User: The target is a DUF433 domain-containing protein from Aurantimonadaceae.
Target sequence: MAIEPKDVMSCDPGVVSGAVVFRGTRVSVDALFDNLADGMSLGDFFECFPTVQPWQVEEALMLAKREIIGAMKVSSDGKALASA
Starting binder, a 93-residue minibinder: MRYGGKAKAKRGGETYDVKASFDPEEEPPIVTIEIFNKKGELVDVFEVEAPAINKNMSLEELEREARKVVAKVATENGYQAINLKRLKLVPVN

Structure prediction before any mutation:
């Protein structure tokens, strides 16, 4: 079952200057990834950003996984096509 | 005893320095959050009541509460609070 970005997040000019936020919140998706990359635990993240629901983070992680894997496959396909 | 801690914030592709300070012996404690641009200029100040903070808390408990307050206030005002794990409290004069 494919997750659509619009189900998990929104981007409206009047909300955080058009940043991509978790739907129904003012918390940017960037805040999740930047704090995790700096070593913050998910438990601490939810304490600091309590309007974000666990299912939203789970779905955001699955979307990010799909995009990263897909970008790698496109790079490999493009490299193979160029070689042909 | 007044404490101070540092974090960072992002807004509009720019990174800002964040300084939070408070005295847990005040009733209620007020957390002052100062935001500086990369030139070191003060661009925002927020003062917020933090009734969950009290004088009986350990340093680690105070740091957790400070992170929560910084994250909440930054989010409410259009900032992305980052480096929250690095927020450590030290005494300030």
Every structure and every binding effect discussed here is computed, not measured. The first variant is L59E + T75E + A81V, with the first two edits in helix 1 and the third in the loop after it. How does it do?

Advisor: L59E + T75E + A81V is predicted to be deleterious. Yet the contacts hardly move. Glu75 still packs on the target's Arg26 and Val27, as Thr75 does, and Val81 keeps the backbone hydrogen bond to target Asn35. Residue 59 has no steady contact either way. The one recorded loss is the packing of the binder's Lys85 on target Met40, which seems too little to explain the result. The starting design remains the parent.

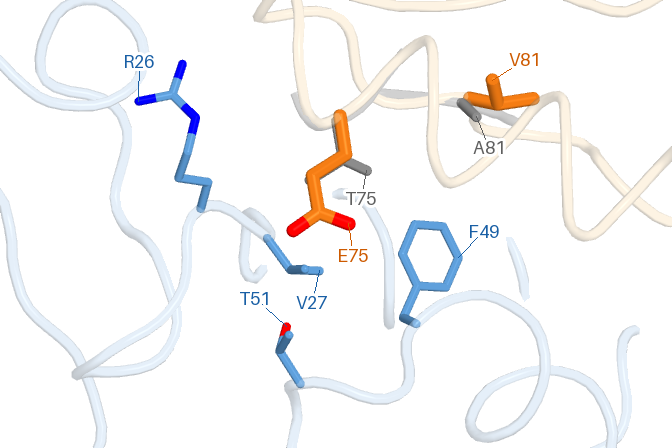
T75E and A81V in close-up, with the old side chains gray, the new ones orange and target residues Arg26, Val27, Phe49 and Thr51 blue. In every panel, a dashed line is a polar contact in that particular model; the discussion ignores those that don't recur across predictions.

User: And G78L + Q80Y + A81S, all three in the loop?

Advisor: This one also comes out with a weaker modelled interaction, so the parent stands. That is surprising at position 80: Gln80 only packs on target Ser28, while Tyr80 adds packing on Asp30 and Ala31 and a hydrogen bond to Asp34. Ser81 keeps the backbone hydrogen bond to Asn35, and residue 78 merely grazes Val16 and Arg26 before and after. Lys85 again loses Met40. The contacts don't account for the drop, and no single edit can be blamed.

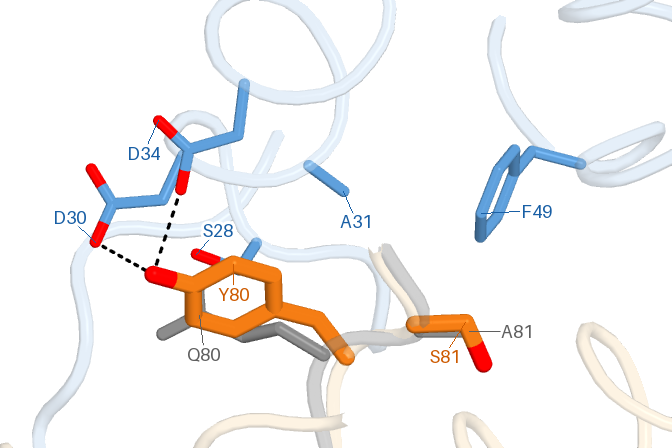
Q80Y and A81S beside target residues Ser28, Asp30, Ala31, Asp34 and Phe49.

User: What about R64E + R67S in helix 1, together with Q80M in the loop?

Advisor: Computed binding goes down sharply, and the model can't place this variant reliably, so its new contacts can't be read. In the parent, Arg64 forms a salt bridge with target Glu47, Arg67 lies at the edge of Cys48, and Gln80 packs on Ser28. A likely contributor is R64E, which would set a negative charge against Glu47, but the three edits aren't separated. None is kept.

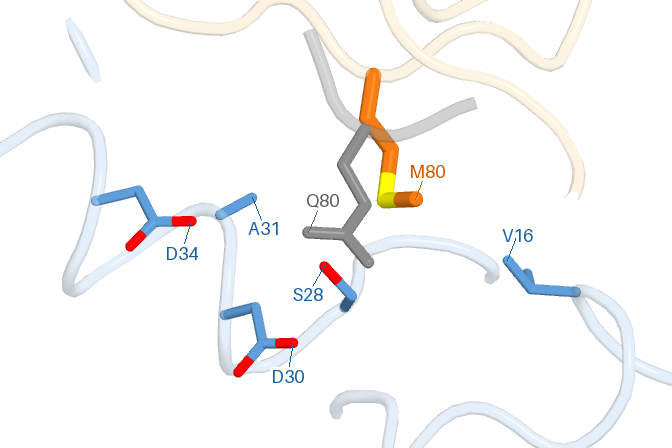
Q80M beside target residues Val16, Ser28, Asp30, Ala31 and Asp34.

User: Now a single edit in the loop, K85R.

Advisor: K85R is predicted to be neutral. Lys85 packs on target Gly39 and Met40; Arg85 does the same and adds a side-chain hydrogen bond to the backbone of Gly39. Both side chains are long and positively charged, which may be why the swap matters so little. The parent keeps Lys85.

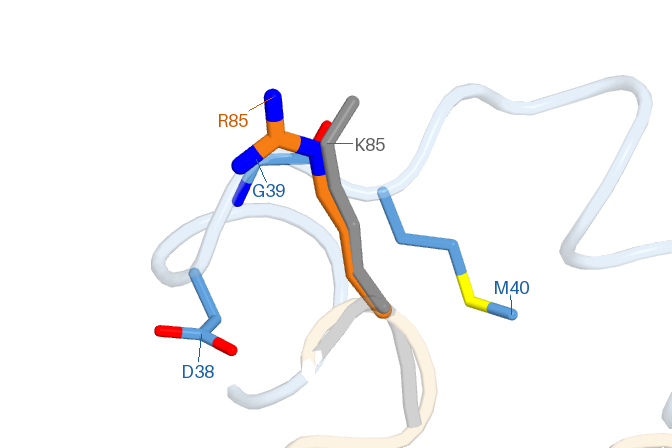
K85R beside target residues Asp38, Gly39 and Met40.

User: And Q80E on its own?

Advisor: Q80E is predicted to be beneficial, and it becomes part of the parent. Gln80 packs on Ser28 of the target. Glu80 keeps that contact, hydrogen-bonds to Ser28 and also packs on Val16. It does bring a negative charge close to target Asp30, which should cost something; the gains around Ser28 probably outweigh it.

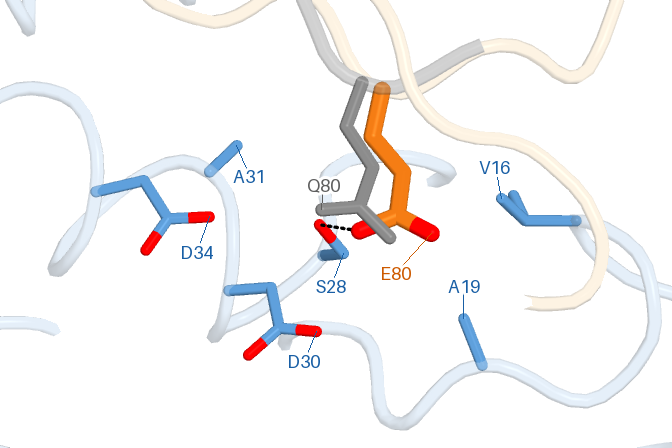
Q80E beside target residues Val16, Ala19, Ser28, Asp30, Ala31 and Asp34.

User: From that new parent, how does N56D + N83R + L87F fare, with all three sites in loops?

Advisor: It is predicted to be damaging, and nothing is carried forward. Only position 83 touches the target steadily. Asn83 makes a backbone hydrogen bond to target Asn35 and another hydrogen bond to Asp38; Arg83 keeps the first but only packs on Asp38. Elsewhere, the binder's Arg67 gains packing on Cys48. The lost hydrogen bond may contribute, but N56D and L87F came along, so N83R isn't judged by this result.

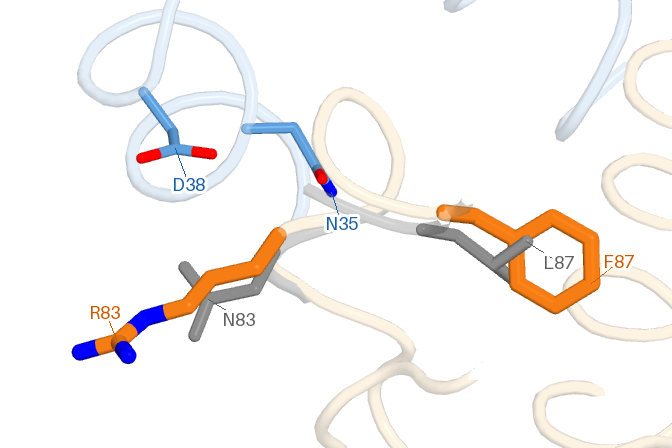
N83R and L87F beside target residues Asn35 and Asp38.

User: Next, E80W + L84Y + K85A, all in the loop.

Advisor: The modelled interaction becomes much weaker, without a trustworthy placement for the variant. What is at stake is clear from the parent: Glu80 holds Ser28, Leu84 packs on target Asn35, Met40, Cys48 and Phe49, and Lys85 packs on Gly39 and Met40. Trading Leu84 for the more polar Tyr may suit that largely hydrophobic contact poorly, though the edits can't be told apart. The parent is unchanged.

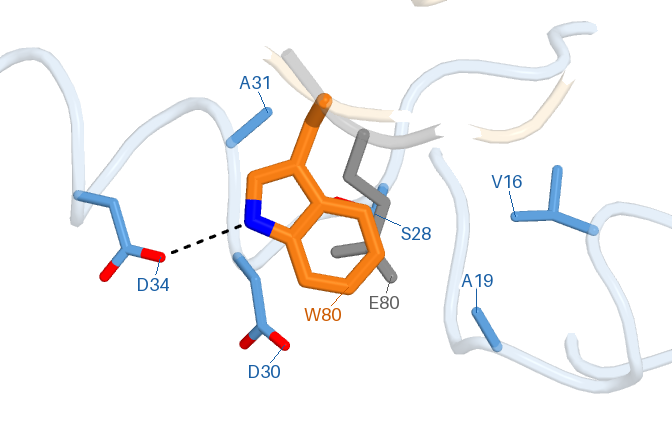
E80W beside target residues Val16, Ala19, Ser28, Asp30, Ala31 and Asp34.

User: Same loop, different edits: A81L + K85E + R86Y?

Advisor: This variant is predicted to be strongly deleterious, and again its pose is too uncertain to interpret. In the parent, Ala81 makes a backbone hydrogen bond to Asn35, Lys85 packs on Gly39 and Met40, and Arg86 forms a salt bridge with target Asp38. Tyr86 cannot supply that positive charge, a plausible part of the loss. The parent stays.

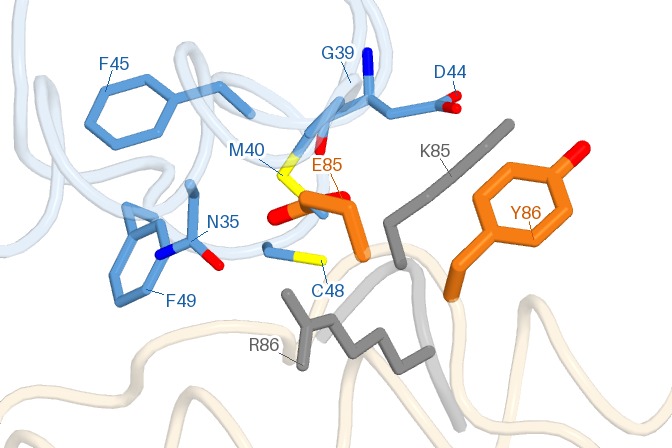
K85E and R86Y, laid onto the earlier design's pose, beside target residues Asn35, Gly39, Met40, Asp44, Phe45, Cys48 and Phe49.

User: How about G4A in strand 1, T75E in helix 1 and E80T in the loop, as G4A + T75E + E80T?

Advisor: Computed binding goes down, so all three are dropped. Residue 4 has no steady contact before or after. Glu75 keeps Thr75's backbone hydrogen bond to target Arg26 and adds packing on Val27. Thr80 still packs on Ser28 and reaches Ala31, but it gives up Val16 and the hydrogen bond to Ser28. That last loss may matter most, though the variant doesn't isolate it.

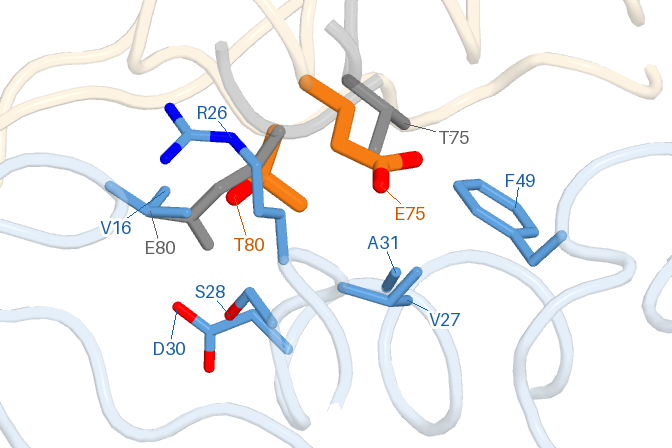
E80T and T75E beside target residues Val16, Arg26, Val27, Ser28, Asp30, Ala31 and Phe49.

User: And K38E alone, in a loop?

Advisor: K38E is predicted to be neutral and is not adopted. Neither Lys38 nor Glu38 has a steady contact with the target, so reversing the charge here has little to act on.

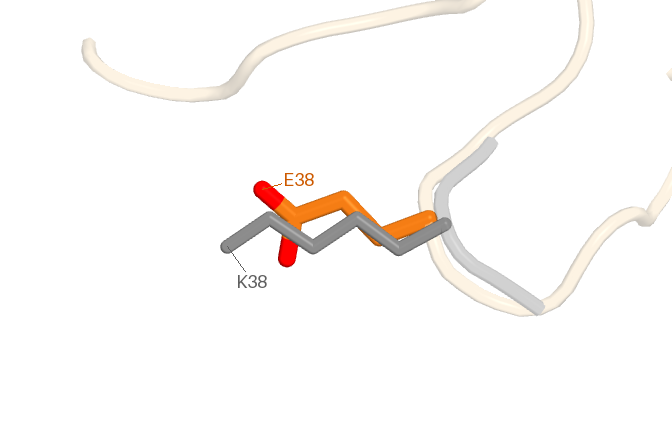
K38E, with no target residue close enough to be drawn.

User: What happens with K10E in strand 1, K68F in helix 1 and N83D in the loop, as K10E + K68F + N83D?

Advisor: A large predicted loss, with no reliable placement of the variant. In the parent, Lys10 forms a salt bridge with target Asp34, Lys68 packs on Glu47 and Cys48, and Asn83 hydrogen-bonds to Asp38. Glu10 and Asp83 would face acidic residues with negative charge, so repulsion is a reasonable suspect. How much each edit contributes is unknown, and the parent holds.

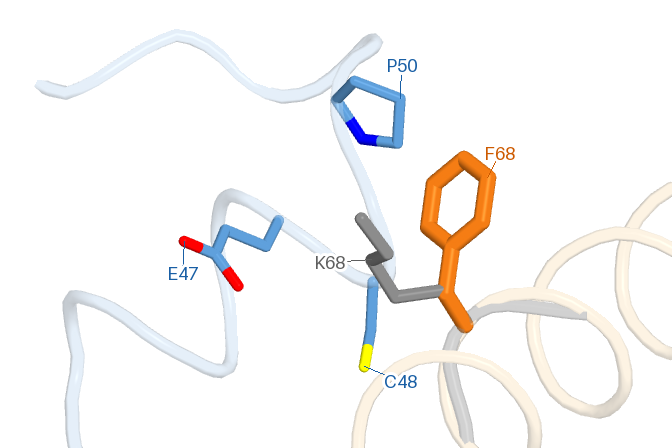
K68F, laid onto the earlier design's pose, beside target residues Glu47, Cys48 and Pro50.

User: And R67Y by itself, in helix 1?

Advisor: R67Y is predicted to be severely damaging, and it is rejected. Arg67 makes only slight contact with target Cys48, so the parent's contacts don't explain so large an effect, and the variant's own pose is too uncertain to help. Since this is a single edit, though, the predicted penalty belongs to Tyr67.

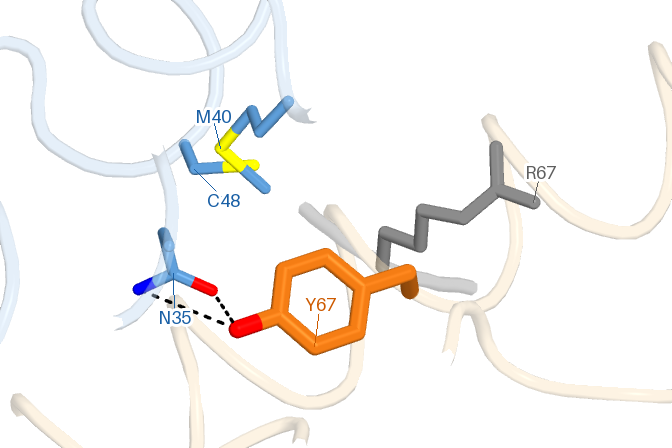
R67Y beside target residues Asn35, Met40 and Cys48.

User: Now A9V in strand 1 with two loop edits, K38E and N83R: A9V + K38E + N83R?

Advisor: The modelled interaction gets stronger, and all three edits join the parent. Positions 9 and 38 have no steady target contact before or after. Arg83 keeps the backbone hydrogen bond to Asn35 and packs on Asp38, in place of Asn83's hydrogen bond to it, while Lys85 loses its packing on Met40. A positive charge near Asp38 may help, but N83R also appeared in a weaker variant, and K38E alone was neutral. The credit stays shared.

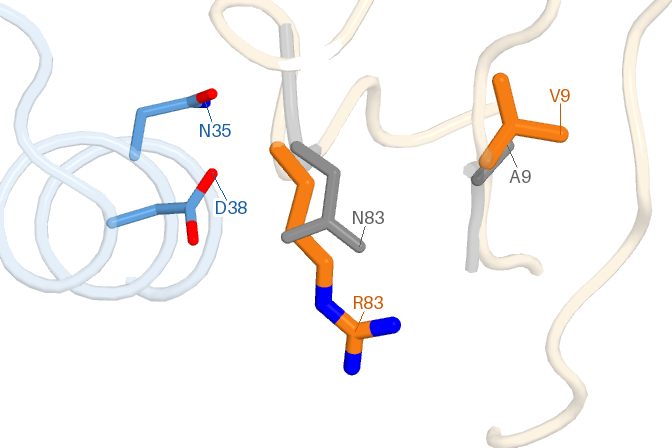
N83R and A9V beside target residues Asn35 and Asp38.

User: From there, K68A + E76Y in helix 1, plus I82F in the loop?

Advisor: This is predicted to be far worse, so the parent is kept. Ala68 still packs on Glu47 and Cys48, and Tyr76 gains a backbone hydrogen bond to Arg26. But Phe82 only grazes Asp34, where Ile82 packed. Elsewhere, the salt bridges from Lys10 to Asp30 and from Arg64 to Glu47 disappear, as does Thr75's backbone hydrogen bond to Arg26. Losing two charge pairs probably hurts, whichever edit causes it.

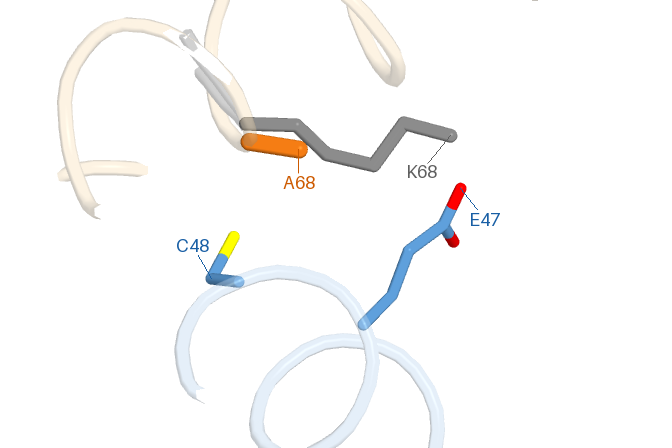
K68A beside target residues Glu47 and Cys48.

User: Glu80 sits near Asp30. What does E80K do?

Advisor: E80K is predicted to be deleterious, despite replacing a like-charge contact with a salt bridge to target Asp30. Lys80 still packs on Ser28 but loses the hydrogen bond to it, along with the packing on Val16. Lys10 loses its own salt bridge with Asp30, and Ala81 its packing on Phe49. The new charge pair may therefore replace an old one more than add to it. Glu80 stays.

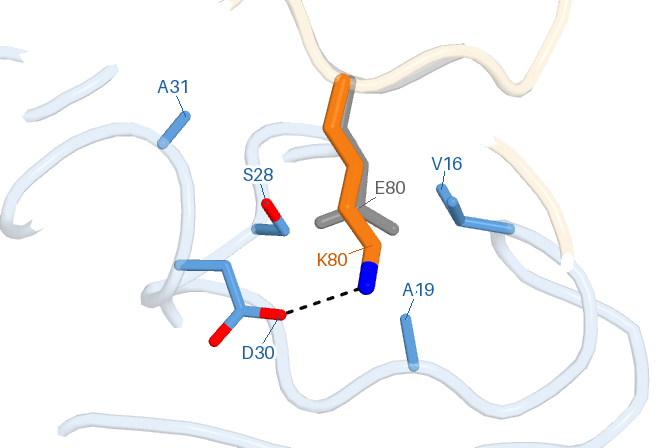
E80K beside target residues Val16, Ala19, Ser28, Asp30 and Ala31.

User: And three loop edits, G12D + E80Q + R83G?

Advisor: Computed binding falls a long way, and the parent remains as it was. Asp12 gains a hydrogen bond to target Ser17, and Gln80 keeps the one to Ser28 while adding side-chain bonds to the backbone of Arg26 and Ser28. Gly83 retains the backbone hydrogen bond to Asn35 but has no side chain to pack on Asp38. Thr75's backbone bond to Arg26 and Ala81's packing on Phe49 also go. Losing Arg83's charge may contribute, but the edits aren't separated.

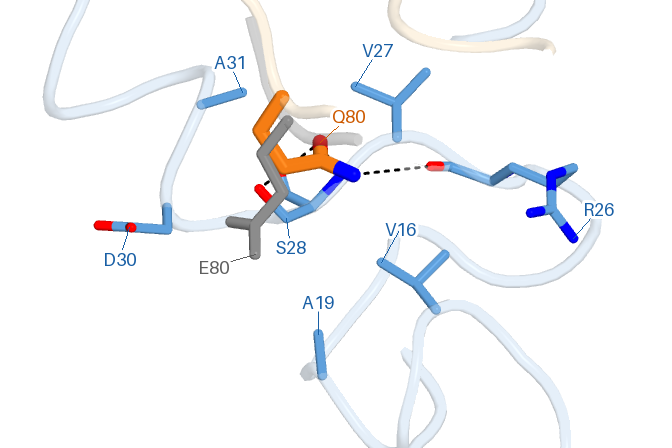
E80Q beside target residues Val16, Ala19, Arg26, Val27, Ser28, Asp30 and Ala31.

User: What about T75E + R83K + K85R?

Advisor: Taken together, these are predicted to be tolerated, with no clear change, and they are not adopted. Glu75 adds packing on Val27 and a hydrogen bond to Thr51. Lys83 still packs on Asp38 and gains a salt bridge with Asp34. Arg85 keeps Lys85's contacts with Gly39. Positions 83 and 85 both stay positively charged, which fits the small effect.

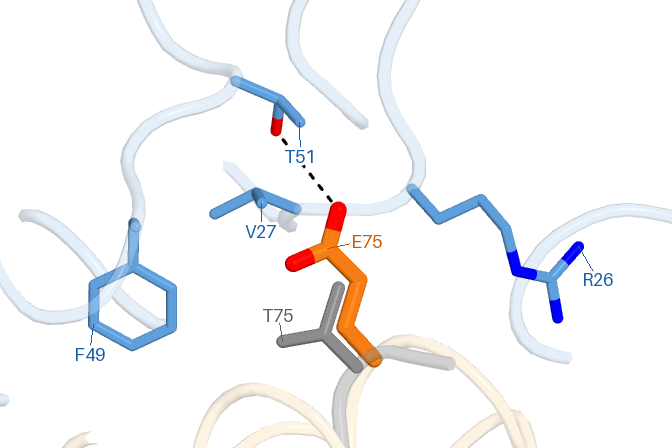
T75E beside target residues Arg26, Val27, Phe49 and Thr51.

User: Which design is best overall?

Advisor: The parent that carries A9V, K38E, Q80E and N83R. Its predicted binding is far better than the starting design's, and its interface is modelled with confidence.
Best design: MRYGGKAKVKRGGETYDVKASFDPEEEPPIVTIEIFNEKGELVDVFEVEAPAINKNMSLEELEREARKVVAKVATENGYEAIRLKRLKLVPVN

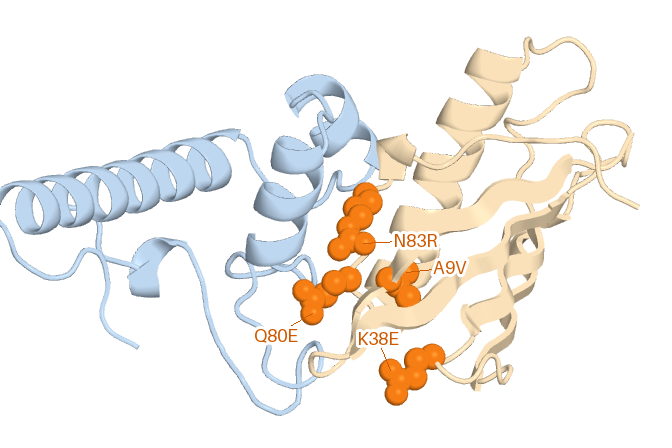
The whole complex, with the target pale blue, the binder pale orange and the side chains that differ from the start shown as orange spheres.

User: So what does this target want from a binder?

Advisor: The predictions favor positive charge against its acidic surface. Lys10 pairs with Asp30 and Asp34, Arg64 with Asp44 and Glu47, and Arg86 with Asp38. Every variant that removed one of these charges lost heavily, though always alongside other edits. Position 83 suits Arg, and Lys looks tolerable; Asp and Gly appear only in losing combinations. At 85, Lys and Arg are interchangeable.

Position 80 is the exception to the charge rule. Glu beats both Gln and Lys in single edits, probably through its contacts around Ser28, so a nearby acidic residue doesn't automatically call for a Lys.

Between the charges, the target offers a hydrophobic patch of Met40, Cys48 and Phe49. Leu84 packs there, with Ala71 on Cys48 and Phe49, and small or medium nonpolar side chains look suitable. Ile82 is best left alone too, since Phe there came with a large loss, albeit in company. The backbone of residue 81 should stay free to bond with Asn35.

What to avoid most clearly is Tyr at 67, damaging by itself. Acidic residues at 10 or 64 are also poor bets, though neither was tested alone. Glu at 75 is less certain: it appears in two weaker variants and one neutral one. And a richer list of contacts, as with Tyr80, doesn't guarantee stronger predicted binding.